# Reading a nanobody interface, mutation by mutation

The target, a WXG100 family type VII secretion target from Amycolatopsis: MDASPDGGTEAAATTFAARAQEATRNLYRQASGLDGGGGLGSAAEVSEVLASLRLLTENVGRSLPELGAWLERRMCAGDLPQREFDAITRSVFDAASALARAQNLTMQLSQELGAAEVASRELMA

The starting binder, a nanobody: QVQLVESGGGLVQAGGSLRLSCAASGSPIQNIWVGWYRQAPGKQRDFLAVILLYGSTRYADSVKGRFTISRDNAKNTAYLQMNSLKVEDTAVYYCAARNANRRGGEYWGQGTQVTVSS

Computed backbone of the complex, before any changes:
């Protein structure tokens, strides 16, 4: 049966997240040689991969607060009875706070990838 | 630890206005959820308003349009502006918070009395 792939805006966001997951899984396979060869042939290539991964983590970090803000807006925009509102506040709080902590972690990851990139450049010179 | 101190309660005439403050310490106000509640004698504690981590707000129907929650990051303080007060708004008002960096914790202030006279 035809499961429509055209989910509009919702499908577009999940499609991009799935592509990012697939691309990073393929990077691991390439770097580890699982597909029959070494895809990392030089210090320059390693430095370029690190630069791209740094930018990827910064983009992940930018996306996380948007997801948290969306959840909070949905919670506050609903016409829920106060009793039901109270029941979901813990779940929304837990998700939003986890996303805020995750954003802090992506900032730290970006910093460490930057340090690795800088250090790897010494092997090019 | 988040610590909360309410202030600004008192006696006010019906139709008047009052601004409650909730001064926070132990965490920046933009990293916590702040809610306002009230409890009249012999009644259960009622939810009034909340301001969430990313700035969304929600109000109980009984105060919507009359009460406004806000926060001032520079003063590390949340506010409840109460306009068009009614005798039935008479209660002890509490602020409560959850710290985004401290999962599961709830912190309550001591309460401040608001009395609305006719």
């Amino acid at each position: 049966m035809d499961a429509s792939p055209d989910g509009g805006t919702e499908a577009a966001a999940t499609t991009f997240a799935a592509r990012a997951q697939e691309a990073t899984r393929n990077l691991y396979r390439q770097a580890s040689g699982l597909d029959g060869g070494g895809g990392l042939g030089s210090a320059a290539e390693v430095s370029e991969v690190l630069a791209s991964l740094r930018l990827l983590t910064e983009n992940v970090g930018r996306s996380l607060p948007e997801l948290g803000a969306w959840l909070e807006r949905r919670m506050c925009a609903g016409d829920l009875p106060q009793r039901e509102f109270d029941a979901i506040t813990r779940s929304v709080f837990d998700a939003a706070s986890a996303l805020a902590r995750a954003q802090n972690l992506t900032m730290q990851l970006s910093q460490e990838l930057g340090a690795a990139e800088v250090a790897s450049r010494e092997l090019m010179a | 630890q988040v610590q909360l101190v309410e202030s600004g309660g008192g006696l006010v005439q019906a139709g008047g206005s009052l601004r409650l403050s909730c001064a926070a310490s132990g965490s920046p106000i933009q990293n916590i959820w702040v809610g306002w509640y009230r409890q009249a004698p012999g009644k259960q504690r009622d939810f009034l308003a909340v301001i969430l981590l990313y700035g969304s707000t929600r109000y109980a129907d009984s105060v919507k349009g009359r009460f406004t929650i806000s926060r001032d990051n520079a003063k590390n303080t949340a506010y409840l502006q109460m306009n068009s007060l009614k005798v039935e708004d008479t209660a002890v008002y509490y602020c409560a918070a959850r710290n985004a960096n401290r999962r599961g914790g709830e912190y309550w202030g001591q309460g401040t009395q608001v009395t609305v006279s006719s």

The site is mostly helical. The binder's CDR2 loop lies against target residues from Pro65 to Leu80, its framework meets target Gln82 and Phe85, and CDR1 and CDR3 reach target Phe93. Numbering runs sequentially along each chain, without an antibody scheme.

Every structure and change in binding here is computed, and none is measured. Each candidate is compared with the parent, the best design so far. Mutated residues always belong to the binder.

## Candidate 1

Q: Binder Ser56 touches target Glu72 and Cys76, Arg58 hydrogen-bonds to target backbone at Met75, Gly78 and Leu80, Arg98 rests on target Phe93, and Glu106 grazes target Arg90. What do Ser56Gln, Arg58Trp, Arg98Trp and Glu106Asp do?

A: Predicted affinity holds about level, so the parent stays. Trp58 loses the hydrogen bonds, while Trp98 reaches target Phe85 as well as Phe93. Gains and losses may cancel.

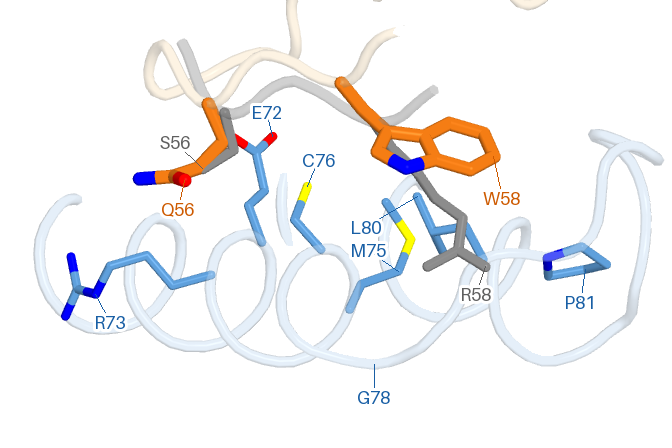
Arg58Trp and Ser56Gln near target Glu72, Cys76 and Leu80, with old side chains gray, new ones orange and target residues blue. Dashes in these pictures mark polar contacts in a single prediction; the text follows the consensus of the predictions, so the two can differ.

## Candidate 2

Q: Binder Trp33 sits on target Phe93, while Leu52, Tyr54 and Ser56 surround target Glu72. How do Trp33Thr, Leu52Glu, Tyr54Asn and Ser56Thr fare?

A: Predicted affinity falls sharply, and no reliable pose emerges. Losing two aromatic rings and placing an acid beside target Glu72 are plausible causes.

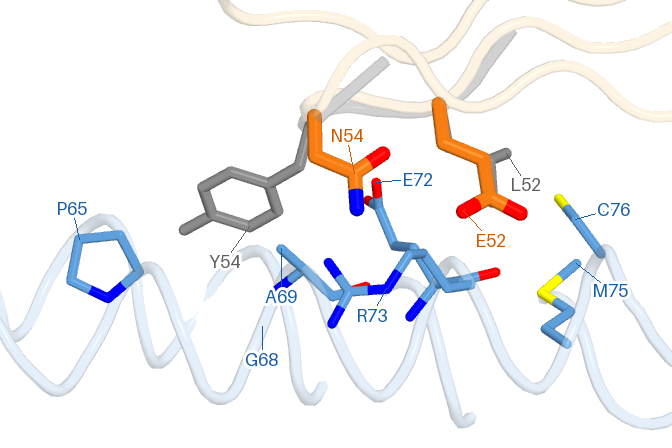
Tyr54Asn and Leu52Glu, overlaid on the parent's pose near target Ala69 and Glu72.

## Candidate 3

Q: Binder Thr57, Asn99 and Asn101 only brush the target, and Arg103 has no steady partner. What about Thr57Phe, Asn99His, Asn101Pro and Arg103Met?

A: Predicted affinity falls, with the pose uncertain. The old contacts do not explain this, though proline might distort CDR3.

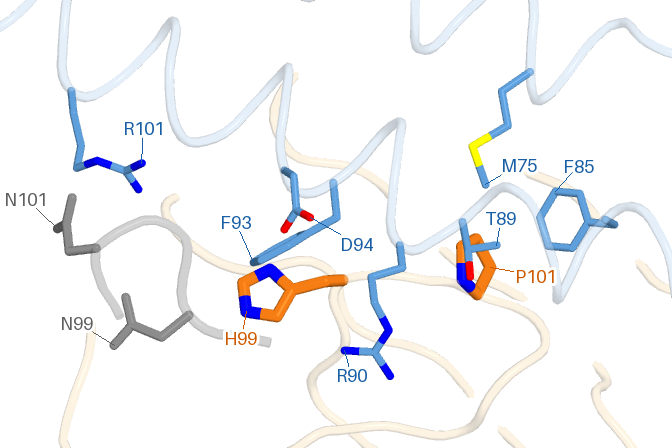
Asn101Pro and Asn99His, overlaid on the parent's pose near target Phe93 and Arg101.

## Candidate 4

Q: Binder Val50 touches target Phe85, Leu53 and Tyr54 bind target Glu72 through backbone hydrogen bonds, and Asn99 grazes target Phe93. What follows from Val50Ile, Leu53Asp, Tyr54Glu and Asn99Ser?

A: A large fall in predicted affinity, without a dependable pose. Two new carboxylates near target Glu72 probably repel it.

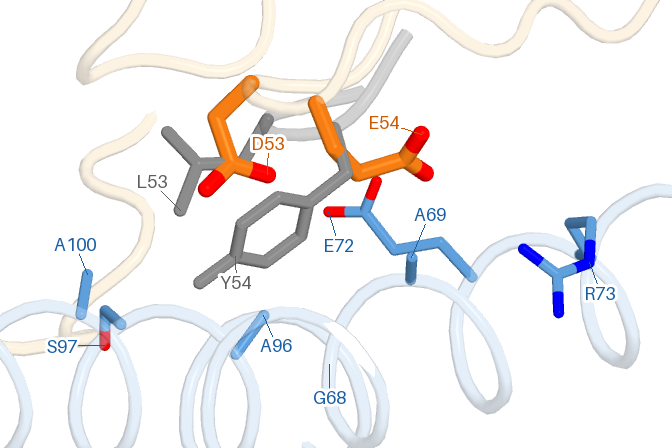
Tyr54Glu and Leu53Asp, overlaid on the parent's pose near target Glu72 and Ala96.

## Candidate 5

Q: Besides its hydrogen bonds, binder Arg58 leans on target Cys76 and Phe85. What does Arg58Tyr do alone?

A: Predicted affinity barely moves, and the parent stays. Tyr58 keeps only the Cys76 contact, suggesting that arginine's hydrogen bonds bring little net benefit.

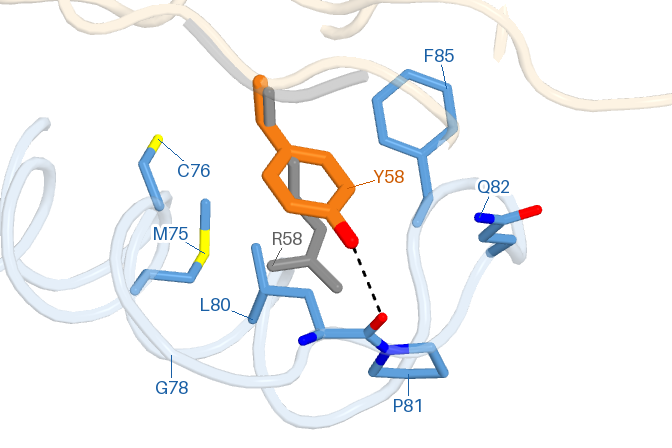
Arg58Tyr near target Cys76, Leu80 and Phe85.

## Candidate 6

Q: Binder Tyr54 covers target Pro65, Gly68, Ala69, Glu72 and Ala96, with Gly55 alongside. Arg98 and Gly104 lie near target Arg90. How do Tyr54Leu, Gly55Arg, Arg98Met and Gly104Trp compare?

A: Predicted affinity falls, and the binder's placement is doubtful. Replacing two flexible glycines may strain the loops, and leucine may cover less of the helix.

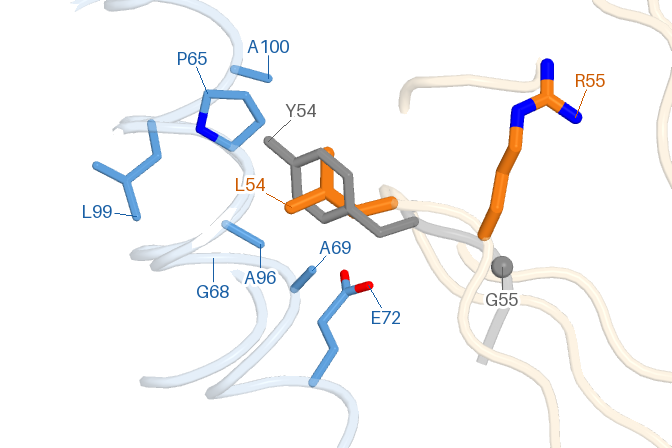
Tyr54Leu and Gly55Arg near target Gly68, Ala69 and Glu72.

## Candidate 7

Q: Binder Val50, Leu52, Arg58 and Arg98 together touch target Met75, Cys76, Phe85 and Phe93. What happens with Val50Trp, Leu52Ile, Arg58Trp and Arg98Trp?

A: Predicted affinity falls, and no trustworthy pose is found. Candidate 1 accommodates the last two mutations, so crowding at binder position 50 or 52 is a reasonable suspect.

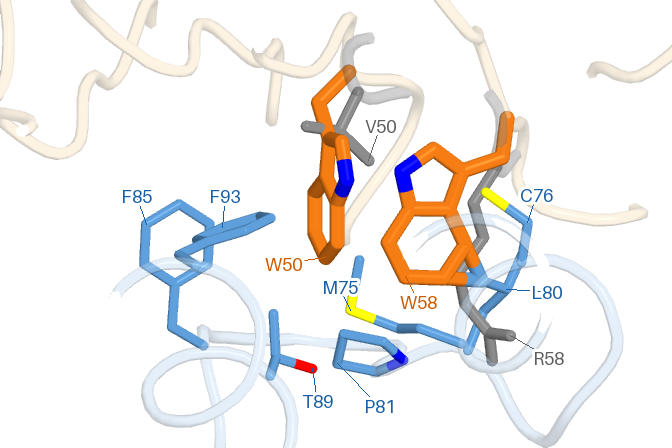
Arg58Trp and Val50Trp near target Cys76 and Phe85.

## Candidate 8

Q: Binder Leu52, Leu53, Tyr54 and Ser56 all engage target Glu72. Where do Leu52Ala, Leu53Val, Tyr54Arg and Ser56Gly lead?

A: To a steep fall in predicted affinity and an unsettled pose. Three side chains shrink and a ring disappears, probably stripping away CDR2's packing surface.

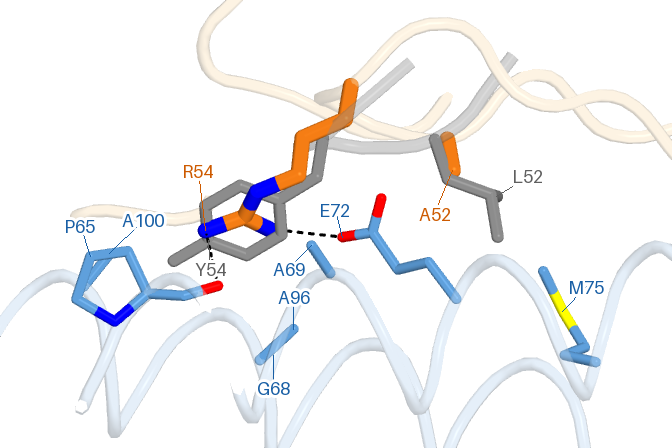
Tyr54Arg and Leu52Ala near target Glu72 and Met75.

## Candidate 9

Q: Binder Trp33 rests on target Phe93. What is the effect of Trp33Arg?

A: Predicted affinity rises greatly, and this becomes the parent. Arg33 still touches Phe93, forms a salt bridge with target Asp86, and hydrogen-bonds to that residue's backbone and to target Thr89. Binder Tyr37 also bonds to Asp86. This polar network seems to outweigh the nearby positive charge of target Arg90.

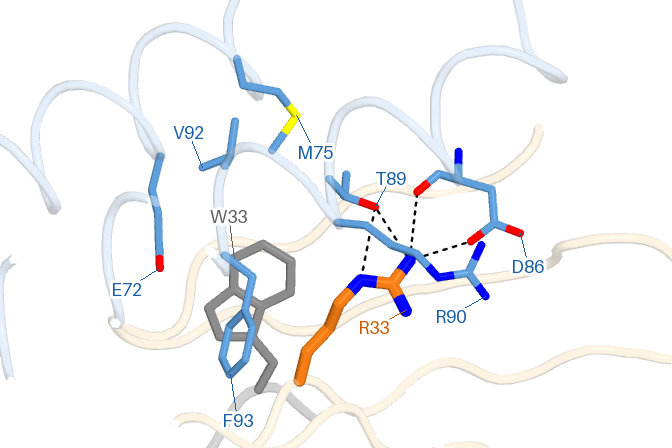
Trp33Arg near target Asp86, Thr89, Arg90 and Phe93.

## Candidate 10

Q: Binder Tyr54 now lies on target Gly68, Ala69 and Glu72. Ile32 and Gly55 skim the target, and Tyr59 has no steady contact. What do Ile32Leu, Tyr54Phe, Gly55Asp and Tyr59Ser bring?

A: Predicted affinity falls a long way. Phe54 touches more of the target, but binder Arg33 loses its hydrogen bonds to target Thr89 and the Asp86 backbone. That loss, or Asp55 beside target Glu72, may contribute.

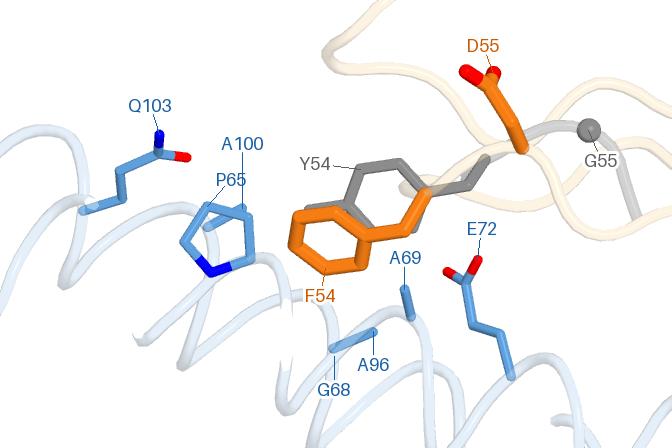
Tyr54Phe and Gly55Asp near target Pro65, Glu72 and Ala96.

## Candidate 11

Q: Binder Arg33 and Arg98 form salt bridges with target Asp86 and Asp94 respectively, while Tyr54 and Gly55 adjoin target Glu72. What of Arg33Glu, Tyr54Arg, Gly55Pro and Arg98Ile?

A: Predicted affinity falls heavily, leaving the pose unresolved. Neither salt bridge can survive, and Glu33 would probably repel Asp86.

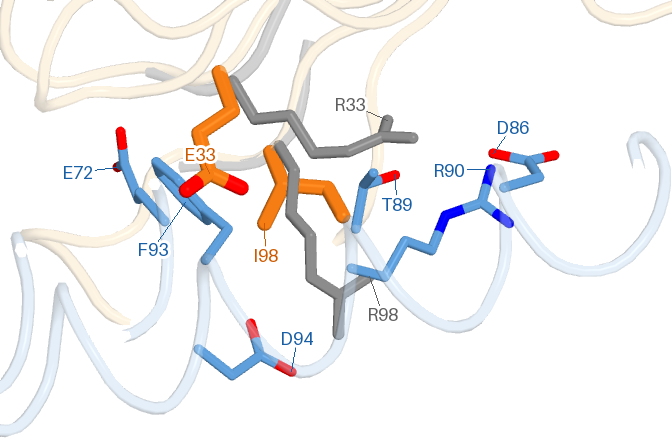
Arg33Glu and Arg98Ile, overlaid on the parent's pose near target Asp86 and Asp94.

## Candidate 12

Q: Binder Leu52 touches target Glu72 and Thr89, while Gly55, Tyr59 and Asn101 make little or no contact. How do Leu52Tyr, Gly55Asp, Tyr59Lys and Asn101Lys perform?

A: The fall in predicted affinity is large, and the pose is unreliable. Like charges may be involved, with Asp55 near target Glu72 and Lys101 near target Arg101.

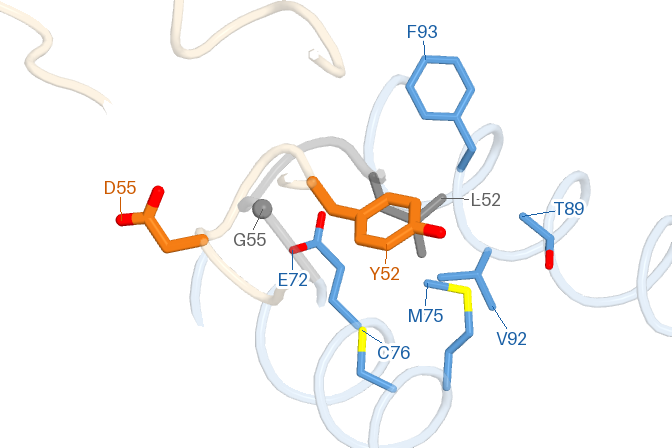
Leu52Tyr and Gly55Asp near target Glu72 and Thr89.

## Candidate 13

Q: Binder Tyr54 lies against target Gly68, Ala69 and Glu72. What does removing just its hydroxyl, with Tyr54Phe, do?

A: Predicted affinity falls sharply. Phe54 adds target Pro65, Ala96 and Ala100, while binder Arg33 loses its bond to the target Asp86 backbone. The binder may shift, but the contacts do not explain so large a fall.

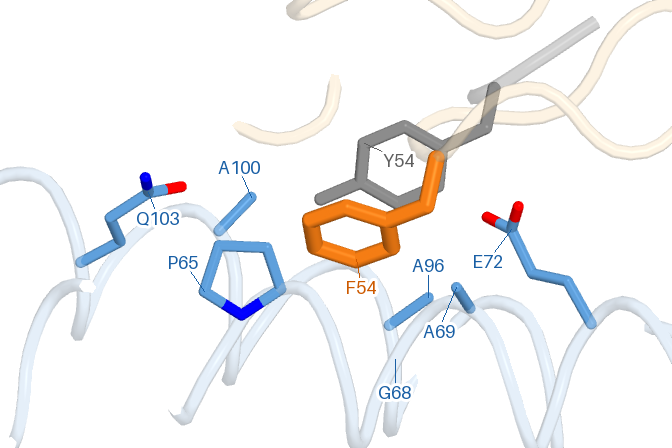
Tyr54Phe near target Pro65, Ala96 and Ala100.

## Candidate 14

Q: Binder Leu52, Leu53 and Tyr54 flank target Glu72, and Arg58 bonds to target backbone at Cys76 and Gly78. What comes of Leu52Phe, Leu53Met, Tyr54Trp and Arg58Lys?

A: Predicted affinity falls far below the parent's, with no convincing pose. Tryptophan may be too bulky here, though no mutation is isolated.

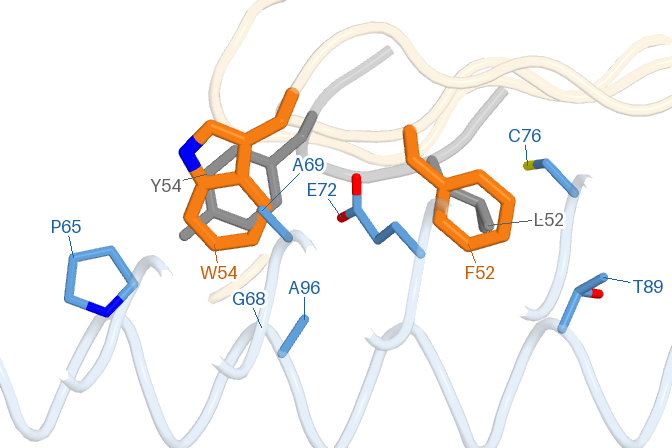
Tyr54Trp and Leu52Phe near target Ala69, Glu72 and Thr89.

## Candidate 15

Q: Binder Arg33 engages target Asp86, Thr89, Arg90 and Phe93. How does Arg33Ile compare?

A: Predicted affinity falls steeply. Ile33 keeps only Phe93, and binder Tyr37 lets go of Asp86. As with the original tryptophan, hydrophobic contact apparently cannot match arginine's polar network.

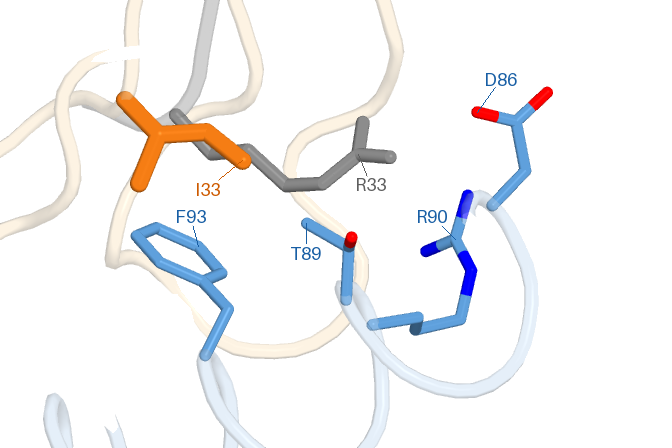
Arg33Ile near target Asp86, Thr89 and Phe93.

## Candidate 16

Q: Binder Arg58 touches target Met75, Cys76 and Phe85 and hydrogen-bonds to nearby target backbone. What does Arg58Leu change?

A: Predicted affinity rises, giving a new parent that also carries Arg33. Leu58 keeps Cys76 and Phe85 without the hydrogen bonds, and binder Ser56 regains Cys76. Leucine may suit this nonpolar patch because it buries no charge.

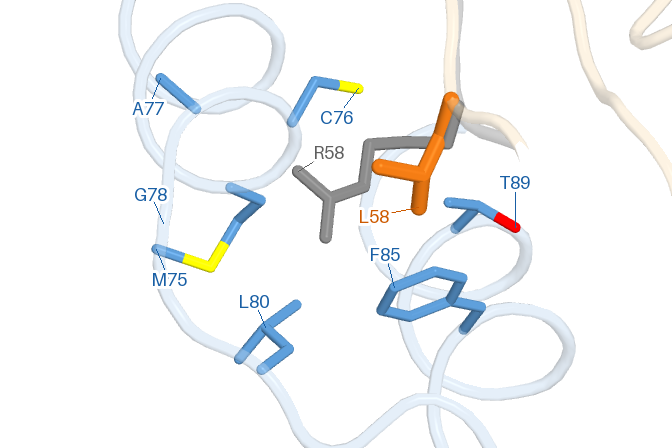
Arg58Leu near target Cys76 and Phe85.

## Candidate 17

Q: Binder Leu52, Tyr54 and Ser56 surround target Glu72, and Leu58 sits on target Cys76 and Phe85. What results from Leu52Phe, Tyr54Phe, Ser56Ala and Leu58Tyr?

A: Predicted affinity rises, and all four are kept. Phe52 adds target Met75, Cys76 and Phe85, while Phe54 adds target Ala96, Leu99 and Ala100. Ala56 retains a backbone bond to Glu72, and Tyr58 hydrogen-bonds to target Asp79 and the Leu80 backbone. Binder Arg33 loses its bonds to target Asp86 and Thr89, so the broader CDR2 contact presumably compensates. No single mutation can take the credit.

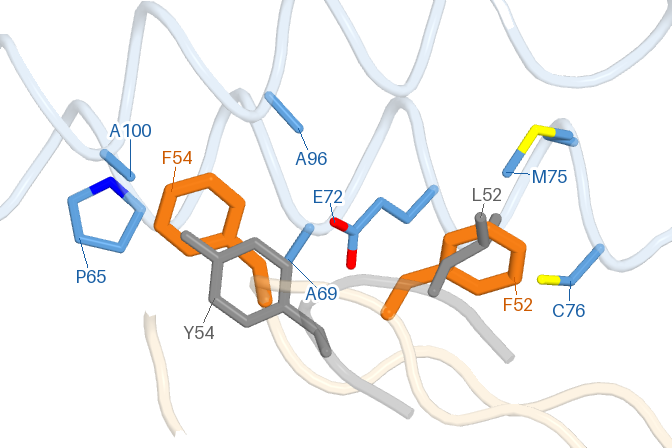
Tyr54Phe and Leu52Phe near target Pro65, Glu72, Met75 and Ala96.

## What this target wants

Candidate 17 is the best design overall, with a confidently modelled interface and predicted affinity far above the start. Its sequence: QVQLVESGGGLVQAGGSLRLSCAASGSPIQNIRVGWYRQAPGKQRDFLAVIFLFGATYYADSVKGRFTISRDNAKNTAYLQMNSLKVEDTAVYYCAARNANRRGGEYWGQGTQVTVSS

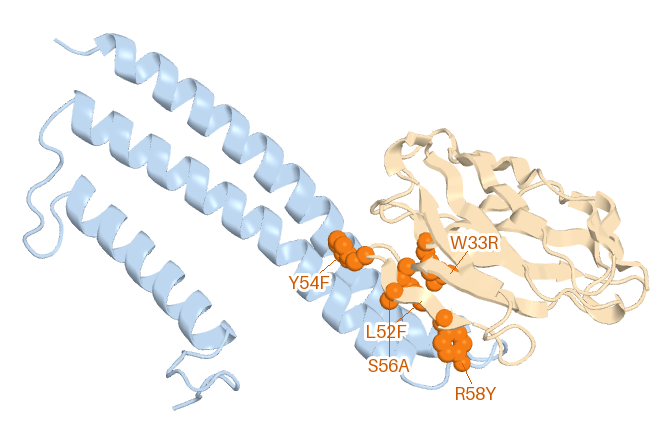
The final complex, with the target pale blue, the binder pale orange and side chains differing from the start as orange spheres.

The predictions favor a CDR2 whose backbone, at binder positions 53 to 56, hydrogen-bonds to target Glu72, with hydrophobic side chains at 52 to 54 covering the surrounding helices. Phenylalanine at 54 depends on context: it lowers predicted affinity alone, yet belongs to the best combination, with Phe52, Ala56 and Tyr58. At binder position 58, they favor leucine or, in that combination, tyrosine against target Cys76.

At binder position 33, they favor arginine over tryptophan or isoleucine. It can pair with target Asp86, although in the final model it only lies against target Phe85 and Phe93.

They disfavor acids near target Glu72 or Asp86, wholesale shrinking of CDR2 side chains and replacing the loop glycines, though these warnings all come from combined mutations.